# Substitutions in an antibody Fv against a Burkholderiales inhibitor I9 domain-containing protein

Target, an inhibitor I9 domain-containing protein from Burkholderiales: MTTLTLTFNGLPGEARRALGGLLRRYRSAYFVERSSNEFAVTADEATAAELARQPHWSTRPAPAPAR

Starting Fv, numbered sequentially along each chain: VH: EVQLVESGAEVKKPGSSVKVSCKASGGSFSNSLFSWVRQAPGQGLEWMGGIIVRLGAANYAQKFQGRVTITADRSTSTVYMELSGLRSEDTAVYYCARNENLNGSKVSILWGRGTLVTVSS VL: QSVLTQPPSASGTPGQRVTISCSGSSSNIGNKYVYWYQQLPGTAPKLLIYRNNERPSGVPDRFSGSKSGTSASLAISGLRSEDEADYYCATHGDTPYERVFGGGTKLTVL

Backbone model:
Amino acid sequence: MTTLTLTFNGLPGEARRALGGLLRRYRSAYFVERSSNEFAVTADEATAAELARQPHWSTRPAPAPAR
Amino acid sequence: EVQLVESGAEVKKPGSSVKVSCKASGGSFSNSLFSWVRQAPGQGLEWMGGIIVRLGAANYAQKFQGRVTITADRSTSTVYMELSGLRSEDTAVYYCARNENLNGSKVSILWGRGTLVTVSS
Amino acid sequence: QSVLTQPPSASGTPGQRVTISCSGSSSNIGNKYVYWYQQLPGTAPKLLIYRNNERPSGVPDRFSGSKSGTSASLAISGLRSEDEADYYCATHGDTPYERVFGGGTKLTVL
């Protein structure tokens, strides 16, 4: 499992509607809303790779746990 | 009604481990993010870590990395927090909490009553 | 030291309006939701405000939240003696599932 930060590239008020498609397509993923346009998503590696390529979203890896 | 029932108070010696349980009733256990938050006497709230039950995905605060383990048992709807290498500064009330998430149609933020863990020699 | 800074205490008299501040940064309050918790003496924290200014069912509307820039505020109107409690602000961190708390404010009702 890995976690990505997703930020919507459009208007912040539109991010939840745009997220609707991702929620329907990636039902195995778990999304946490951090703001109106920023989400944390936890998924398996294959799903995370697909999410990282989604148009209209910027992605970055979550900070790794320190050792 | 949705409830979180934590295990009873414990007294532990330095260097030992403690495992606190948090039994959930009501709601969707598998589609929940559970957090563990502690509060030392007279102090504020400190996030320790959390788990997404459905995914078995746990993550921990840097301060506790290597000492804390959070697990879930779907068959009993129970989340566990185990803290090892106990020191006197680990004396605190340990809360489980169910956090809001997008997988539910409602915000669900509920706290257990807390479990006092006392570490003394 | 807390990442989120709250005054350690606040006070008011019954019927007054009081506010409790929470100062953070552009990386937390500035771009993430703020939450407020009430902790009555000897009890677990209870959610008062989520997503900056929304109230859960059962929380009276005399509790309100607001956010501006890197600061947030909890307002309590029509102050009552039962509002005497500790109040914590919180937000998301960048670490997965992370919750960052303020140091807390002890509210006294005189």

All structures and binding effects here came from computation, not from measurement.

## Variant 1: heavy L55I and light D94N

Heavy Leu55 in CDR-H2 lay against target Met1 and Thr42. Light Asp94 in CDR-L3 formed a salt bridge with target Arg60 and a backbone hydrogen bond to Arg34. The variant's affinity was estimated to be far lower than that of the starting design. Ile55 kept leucine's contacts, but Asn94 only grazed the target. Losing the salt bridge may have mattered, though the substitutions were not separated.

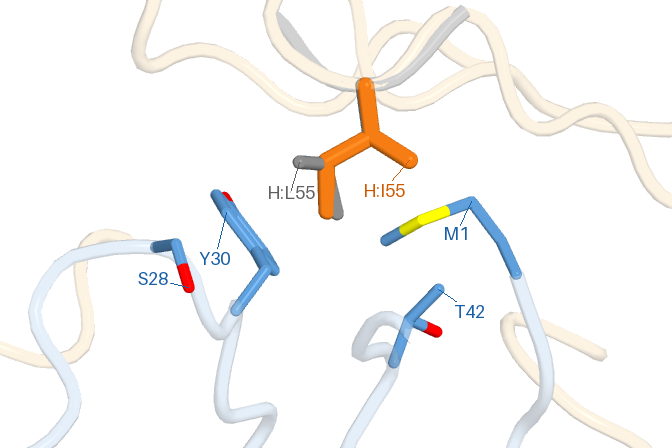
Heavy L55I near target Met1, Tyr30 and Thr42, with the old side chain gray, the new one orange and target residues blue. Dashes in these pictures mark polar contacts in a single prediction; the text counts only contacts that most of the models share.

## Variant 2: heavy N31H and light Y33D

In the two CDR1 loops, heavy Asn31 brushed target Tyr30, while light Tyr33 covered target Glu33 to Ser35 and hydrogen-bonded to Glu33 and the Arg34 and Ser36 backbones. Judged against the starting design, the pair diminished predicted binding. His31 remained peripheral. Asp33 held on only to Arg34 and put a negative charge beside target Glu33, so repulsion and lost packing were plausible causes.

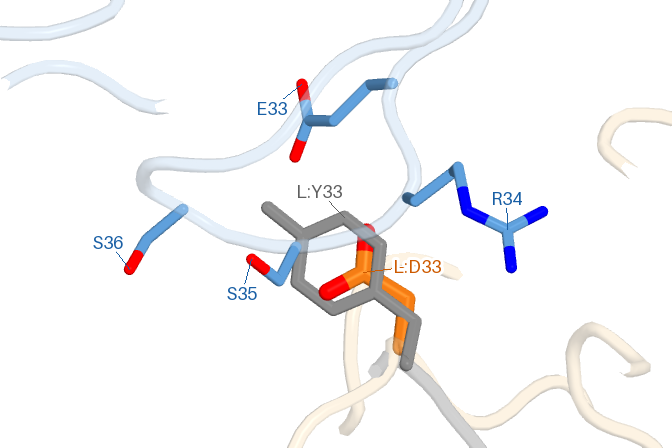
Light Y33D beside target Glu33, Arg34, Ser35 and Ser36.

## Variant 3: light Y33K and Y35N

Both substitutions removed CDR-L1 rings: Tyr33 from target Glu33 to Ser36, and Tyr35 from the edge of Glu33. Together they sharply decreased predicted affinity. No reliable binding arrangement emerged, leaving no new contacts to interpret. Any attraction between lysine and target Glu33 apparently could not compensate.

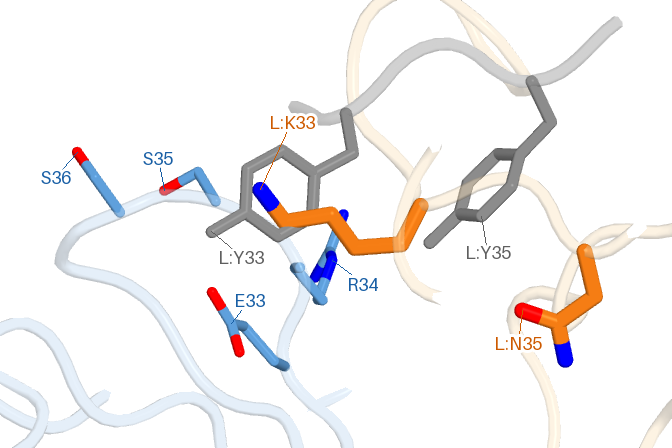
Light Y33K and Y35N with target Glu33 to Ser36.

## Variant 4: heavy V53P and light P96A

Heavy Val53 in CDR-H2 had no consistent target contact, whereas light Pro96 in CDR-L3 rested against target Thr3 and Ala62. When these substitutions were modeled, the complex was strongly destabilized. Pro53 stayed off the target, Ala96 reached only Thr3, and heavy Ile52 lost target Thr42. Adding or removing a proline changes backbone freedom, so either loop might have been disturbed.

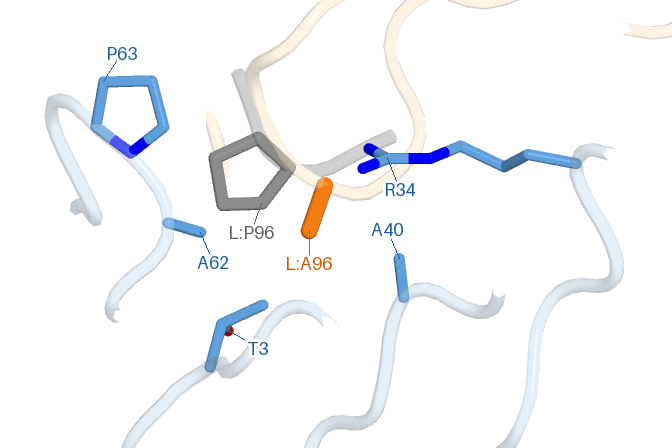
Light P96A near target Thr3, Ala62 and Pro63.

## Variant 5: heavy L102M

Leu102 in CDR-H3 touched target Glu33 and Phe39. The L102M variant's affinity was estimated to be close to that of the starting design, which stayed the current lead. Methionine made no persistent contact, suggesting that leucine's packing had contributed little.

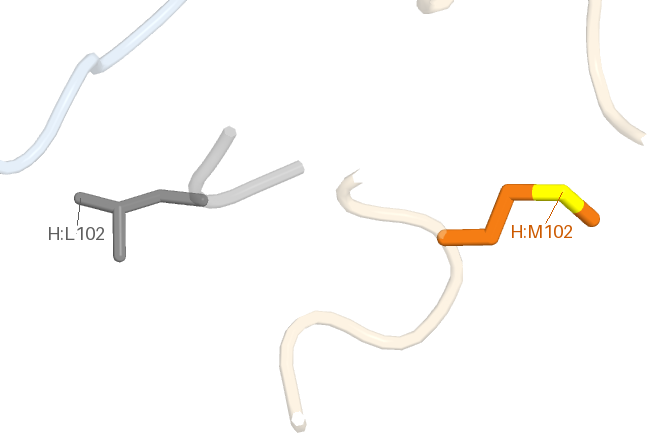
Heavy L102M, with the old binder overlaid on the new pose and no target residue near enough to draw.

## Variant 6: heavy N31L and light T95N

Heavy Asn31 skimmed target Tyr30, and light Thr95 in CDR-L3 skimmed target Arg34 and Pro63. Relative to the current lead, the substitutions weakened predicted binding. Leu31 remained marginal and Asn95 lost contact. Heavy Leu33 and Arg54 also lost hydrogen bonds to target Tyr30 and Ser28, respectively, hinting at an indirect effect.

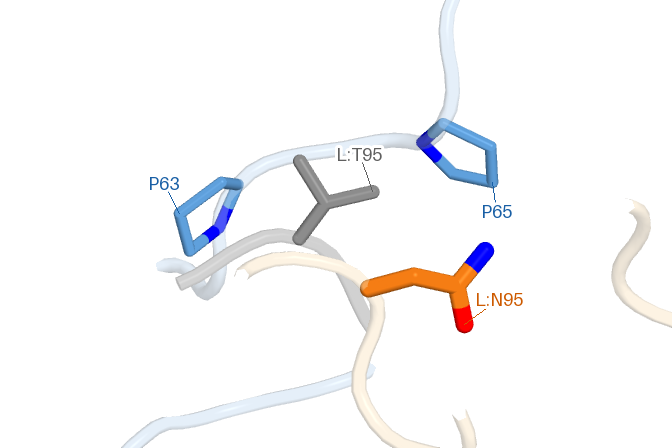
Light T95N near target Pro63 and Pro65.

## Variant 7: heavy L55T

This substitution replaced the leucine lying against target Met1 and Thr42. The change decreased predicted affinity. Threonine reached only Met1, and neighboring heavy Arg54 lost its bonds to the target's Ser28 and Ala29 backbone, although new bonds appeared in CDR-H3. The shorter, more polar side chain probably covered this patch less well.

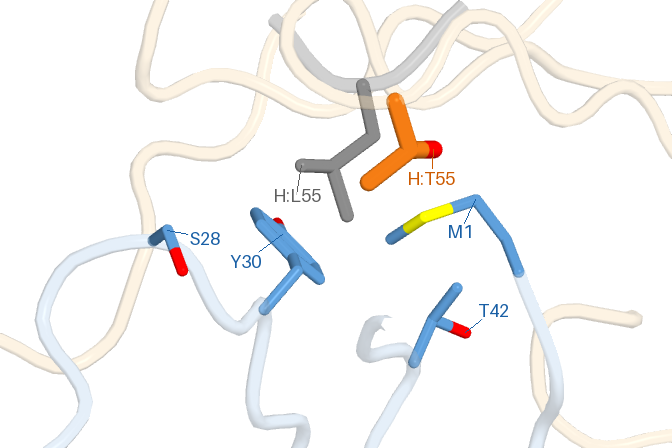
Heavy L55T with target Met1, Ser28, Tyr30 and Thr42.

## Variant 8: light Y33F

Light Tyr33 lay along target Glu33 to Ser35, with hydrogen bonds to Glu33 and the Arg34 and Ser36 backbones. When Y33F was modeled, the complex was stabilized, and this became the current lead.

Phenylalanine gave up the Glu33 and Ser36 bonds, kept the backbone pairing with Arg34 and extended its packing to Ser36. Heavy Asn99 also gained a backbone hydrogen bond to target Tyr30. Given the aspartate and lysine variants, the ring seemed to be the useful part. The hydroxyl may not have repaid the cost of shedding its water.

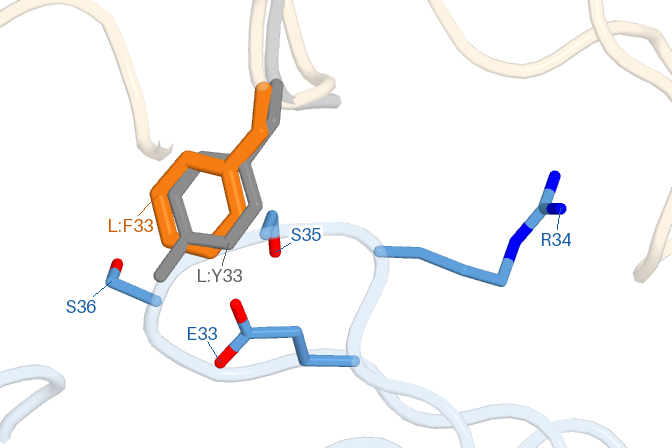
Light Y33F along target Glu33, Arg34, Ser35 and Ser36.

## Variant 9: light Y35F and Y97R

Light Tyr35 grazed target Glu33, while light Tyr97 in CDR-L3 contacted target Val32 and hydrogen-bonded to Thr42. The variant's affinity was estimated to be far below the current lead's. It could not be placed reliably on the target. A charge beside Val32 might have been costly, but Tyr35's hydroxyl could also have mattered.

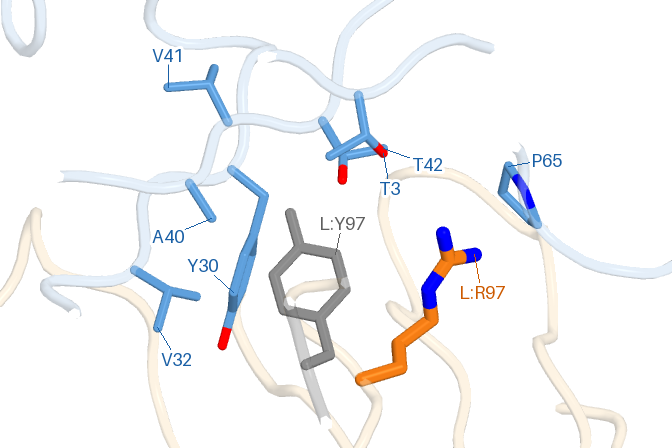
Light Y97R near target Tyr30, Val32, Ala40 and Thr42.

## Variant 10: light H92F and Y97P

In CDR-L3, His92 hydrogen-bonded to the target's Glu33 backbone and touched Arg34, while Tyr97 engaged target Val32 and Thr42. Judged against the current lead, the pair greatly diminished predicted binding. Phe92 contacted Val32 and Arg34 without the hydrogen bond, and Pro97 lost the target. Light Thr95 and Pro96 also lost backbone bonds to Arg34, consistent with a distorted loop.

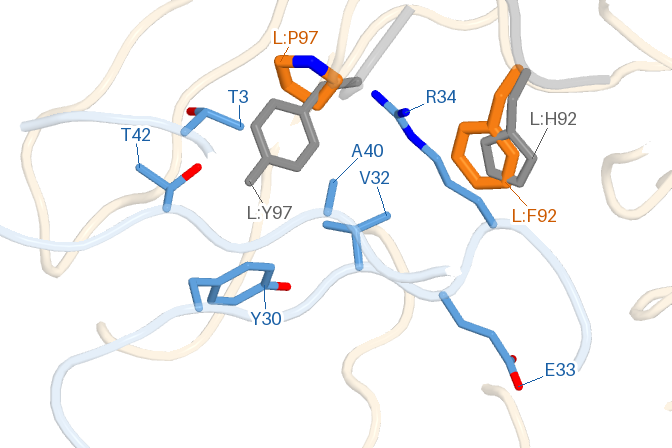
Light H92F and Y97P near target Val32, Glu33, Arg34 and Thr42.

## Variant 11: heavy L55R and light Y35L

Heavy Leu55 sat against target Met1 and Thr42, and light Tyr35 lay at the fringe of target Glu33. These changes markedly decreased predicted affinity, and no dependable pose was found. Arginine may have been a poor match for the largely nonpolar patch. However, every variant that replaced Tyr35 lost its pose, so that residue may have had a supporting role.

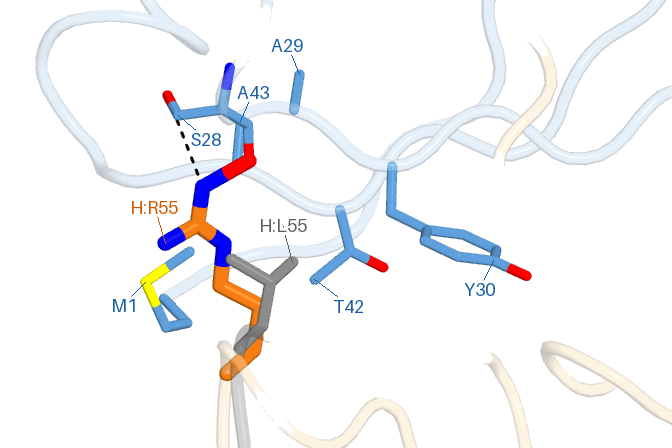
Heavy L55R near target Met1, Tyr30, Thr42 and Ala43.

## Variant 12: heavy N101R and L102F

In CDR-H3, Asn101 touched target Tyr30, and Leu102 touched target Phe31, Glu33 and Phe39. When both substitutions were modeled, the complex was stabilized, and they joined light Y33F in the current lead.

Arg101 hydrogen-bonded to the target backbone at Leu23, Tyr26 and Ala29 and lay against Arg27 and Tyr30. Phe102 reached the target's helical Arg16, Leu19 and Leu23 while retaining Glu33. Arginine's long, donor-rich side chain suits backbone carbonyls, and a phenyl ring suits leucines, so either or both could have supplied the gain.

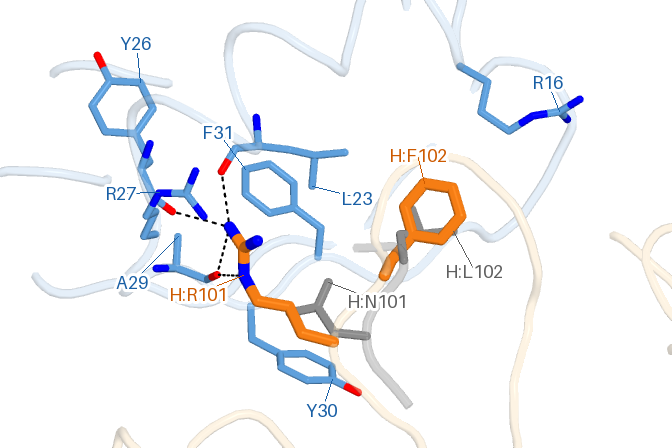
Heavy N101R and L102F with target Arg16, Leu23, Tyr26, Ala29 and Tyr30.

## Variant 13: heavy G104R and light Y97F

Heavy Gly104 in CDR-H3 brushed target Arg16 and Leu23. Light Tyr97 contacted target Tyr30, Val32 and Thr42, hydrogen-bonding to the last. The variant's affinity was estimated to be about that of the current lead, and neither substitution was kept. Arg104 lay against target Arg16 and Arg17, while Phe97 only grazed Thr42. A gain may have offset a loss, or both effects may have been small.

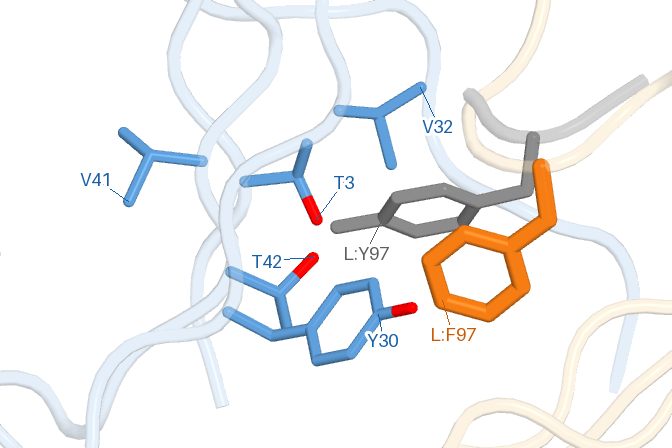
Light Y97F near target Tyr30, Val32 and Thr42.

## Variant 14: heavy A58S

Ala58 in CDR-H2 had only a glancing contact with target Pro65. Against the current lead, A58S conferred essentially no change in predicted binding and was not retained. Serine hydrogen-bonded to the backbone of target Arg67, but bonds to a probably mobile chain end may be worth little.

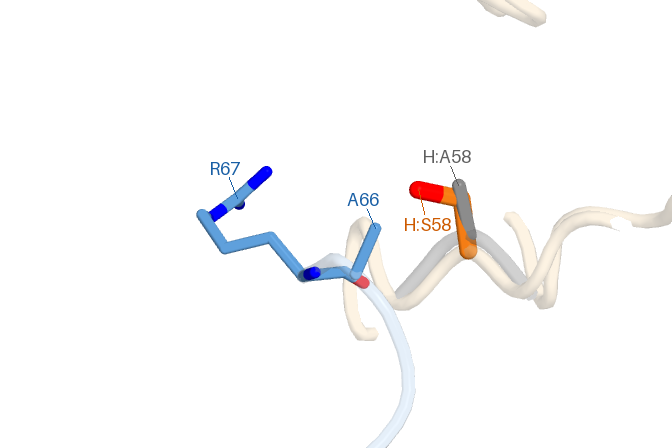
Heavy A58S beside target Ala66 and Arg67.

## Variant 15: heavy L55F and N99Q

Leu55 contacted target Met1 and Thr42, and Asn99 in CDR-H3 made a backbone hydrogen bond to target Tyr30. The two changes increased predicted affinity, and both entered the current lead.

Phe55 kept leucine's partners and added target Ala43, while Gln99 preserved the Tyr30 bond. Nearby, heavy Ala57 gained contact with Met1 and heavy Arg54 bonded to the Ser28 backbone. Broader nonpolar coverage would fit the loss seen with threonine, although L55F was never modeled alone.

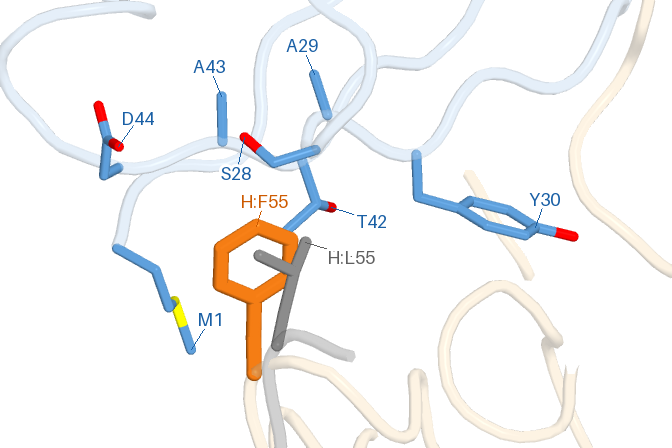
Heavy L55F near target Met1, Thr42 and Ala43.

## Variant 16: heavy F55P and light Y97F

Heavy Phe55 covered target Met1, Thr42 and Ala43. Light Tyr97 touched target Thr3, Tyr30, Val32 and Ala40 and hydrogen-bonded to Thr42. When this pair was modeled, the complex was severely destabilized. Pro55 retained only Met1, heavy Arg54 and Ala57 lost contacts, and Phe97 hardly reached the target. Y97F had been tolerated alongside heavy G104R, which made proline the likelier cause without proving it.

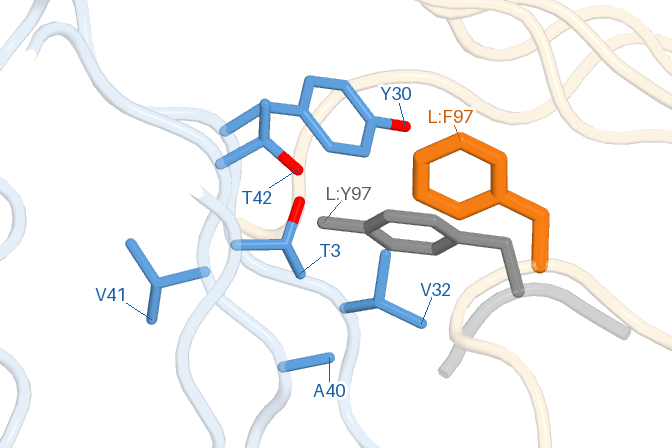
Light Y97F with target Thr3, Tyr30, Val32, Ala40 and Thr42.

## Variant 17: heavy L33R and R101V

Heavy Leu33 in CDR-H1 rested against target Tyr30, while Arg101 bonded to the target backbone at Leu23, Tyr26 and Ala29. The variant's affinity was estimated to be lower than the current lead's. Arg33 still contacted Tyr30, but Val101 only brushed it, and heavy Gln99 and Phe102 lost backbone bonds to target Tyr30 and Phe31. Valine's side chain cannot donate hydrogen bonds, which probably explained much of the drop.

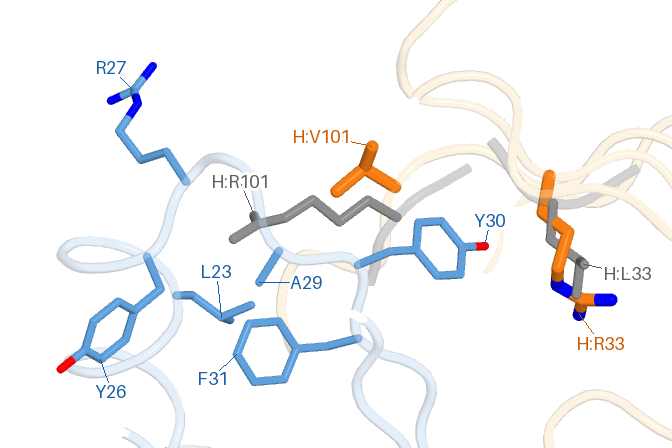
Heavy L33R and R101V with target Leu23, Tyr26, Ala29 and Tyr30.

## What the predictions favored

The best design was variant 15, carrying light Y33F and heavy L55F, N99Q, N101R and L102F. Its predicted binding was far better than the starting design's, with a confidently modeled interface.

Final Fv: VH: EVQLVESGAEVKKPGSSVKVSCKASGGSFSNSLFSWVRQAPGQGLEWMGGIIVRFGAANYAQKFQGRVTITADRSTSTVYMELSGLRSEDTAVYYCARQERFNGSKVSILWGRGTLVTVSS VL: QSVLTQPPSASGTPGQRVTISCSGSSSNIGNKFVYWYQQLPGTAPKLLIYRNNERPSGVPDRFSGSKSGTSASLAISGLRSEDEADYYCATHGDTPYERVFGGGTKLTVL

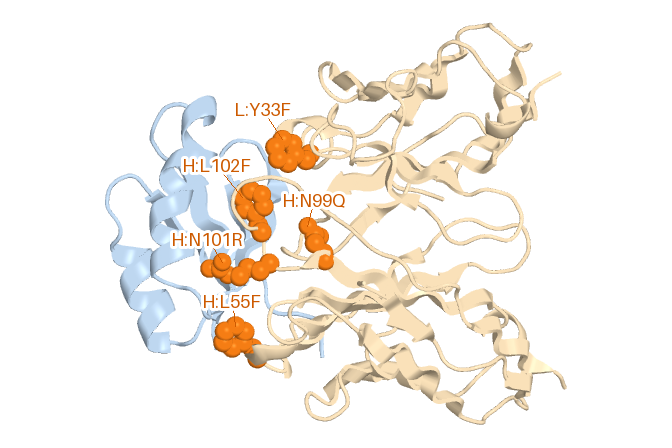
The final complex, with the target pale blue, the binder pale orange and side chains that differ from the start as orange spheres.

The predictions favored aromatic rings at three sites: light 33 along target Glu33 to Ser36, heavy 55 over Met1, Thr42 and Ala43, and heavy 102 against Arg16, Leu19, Phe31 and Phe39. At heavy 101 they favored a long hydrogen-bond donor reaching the target backbone from Leu23 to Ala29. Of these, only light Phe33 was tested alone.

Target Tyr30 to Arg34 formed the center of the modeled interface. Heavy Leu33 and Ile52 supplied nonpolar contact with Tyr30, light Arg51 paired with Glu33, and light His92, Pro96 and Tyr97 held the strands through packing and hydrogen bonds.

The predictions disfavored a short polar residue at heavy 55. In paired substitutions, they also went against charge at light 33, arginine or proline at heavy 55 or light 97, new proline at heavy 53, and replacement of light Tyr35, His92, Asp94 or Pro96. Extra hydrogen bonds to the target's C-terminal tail brought no predicted benefit.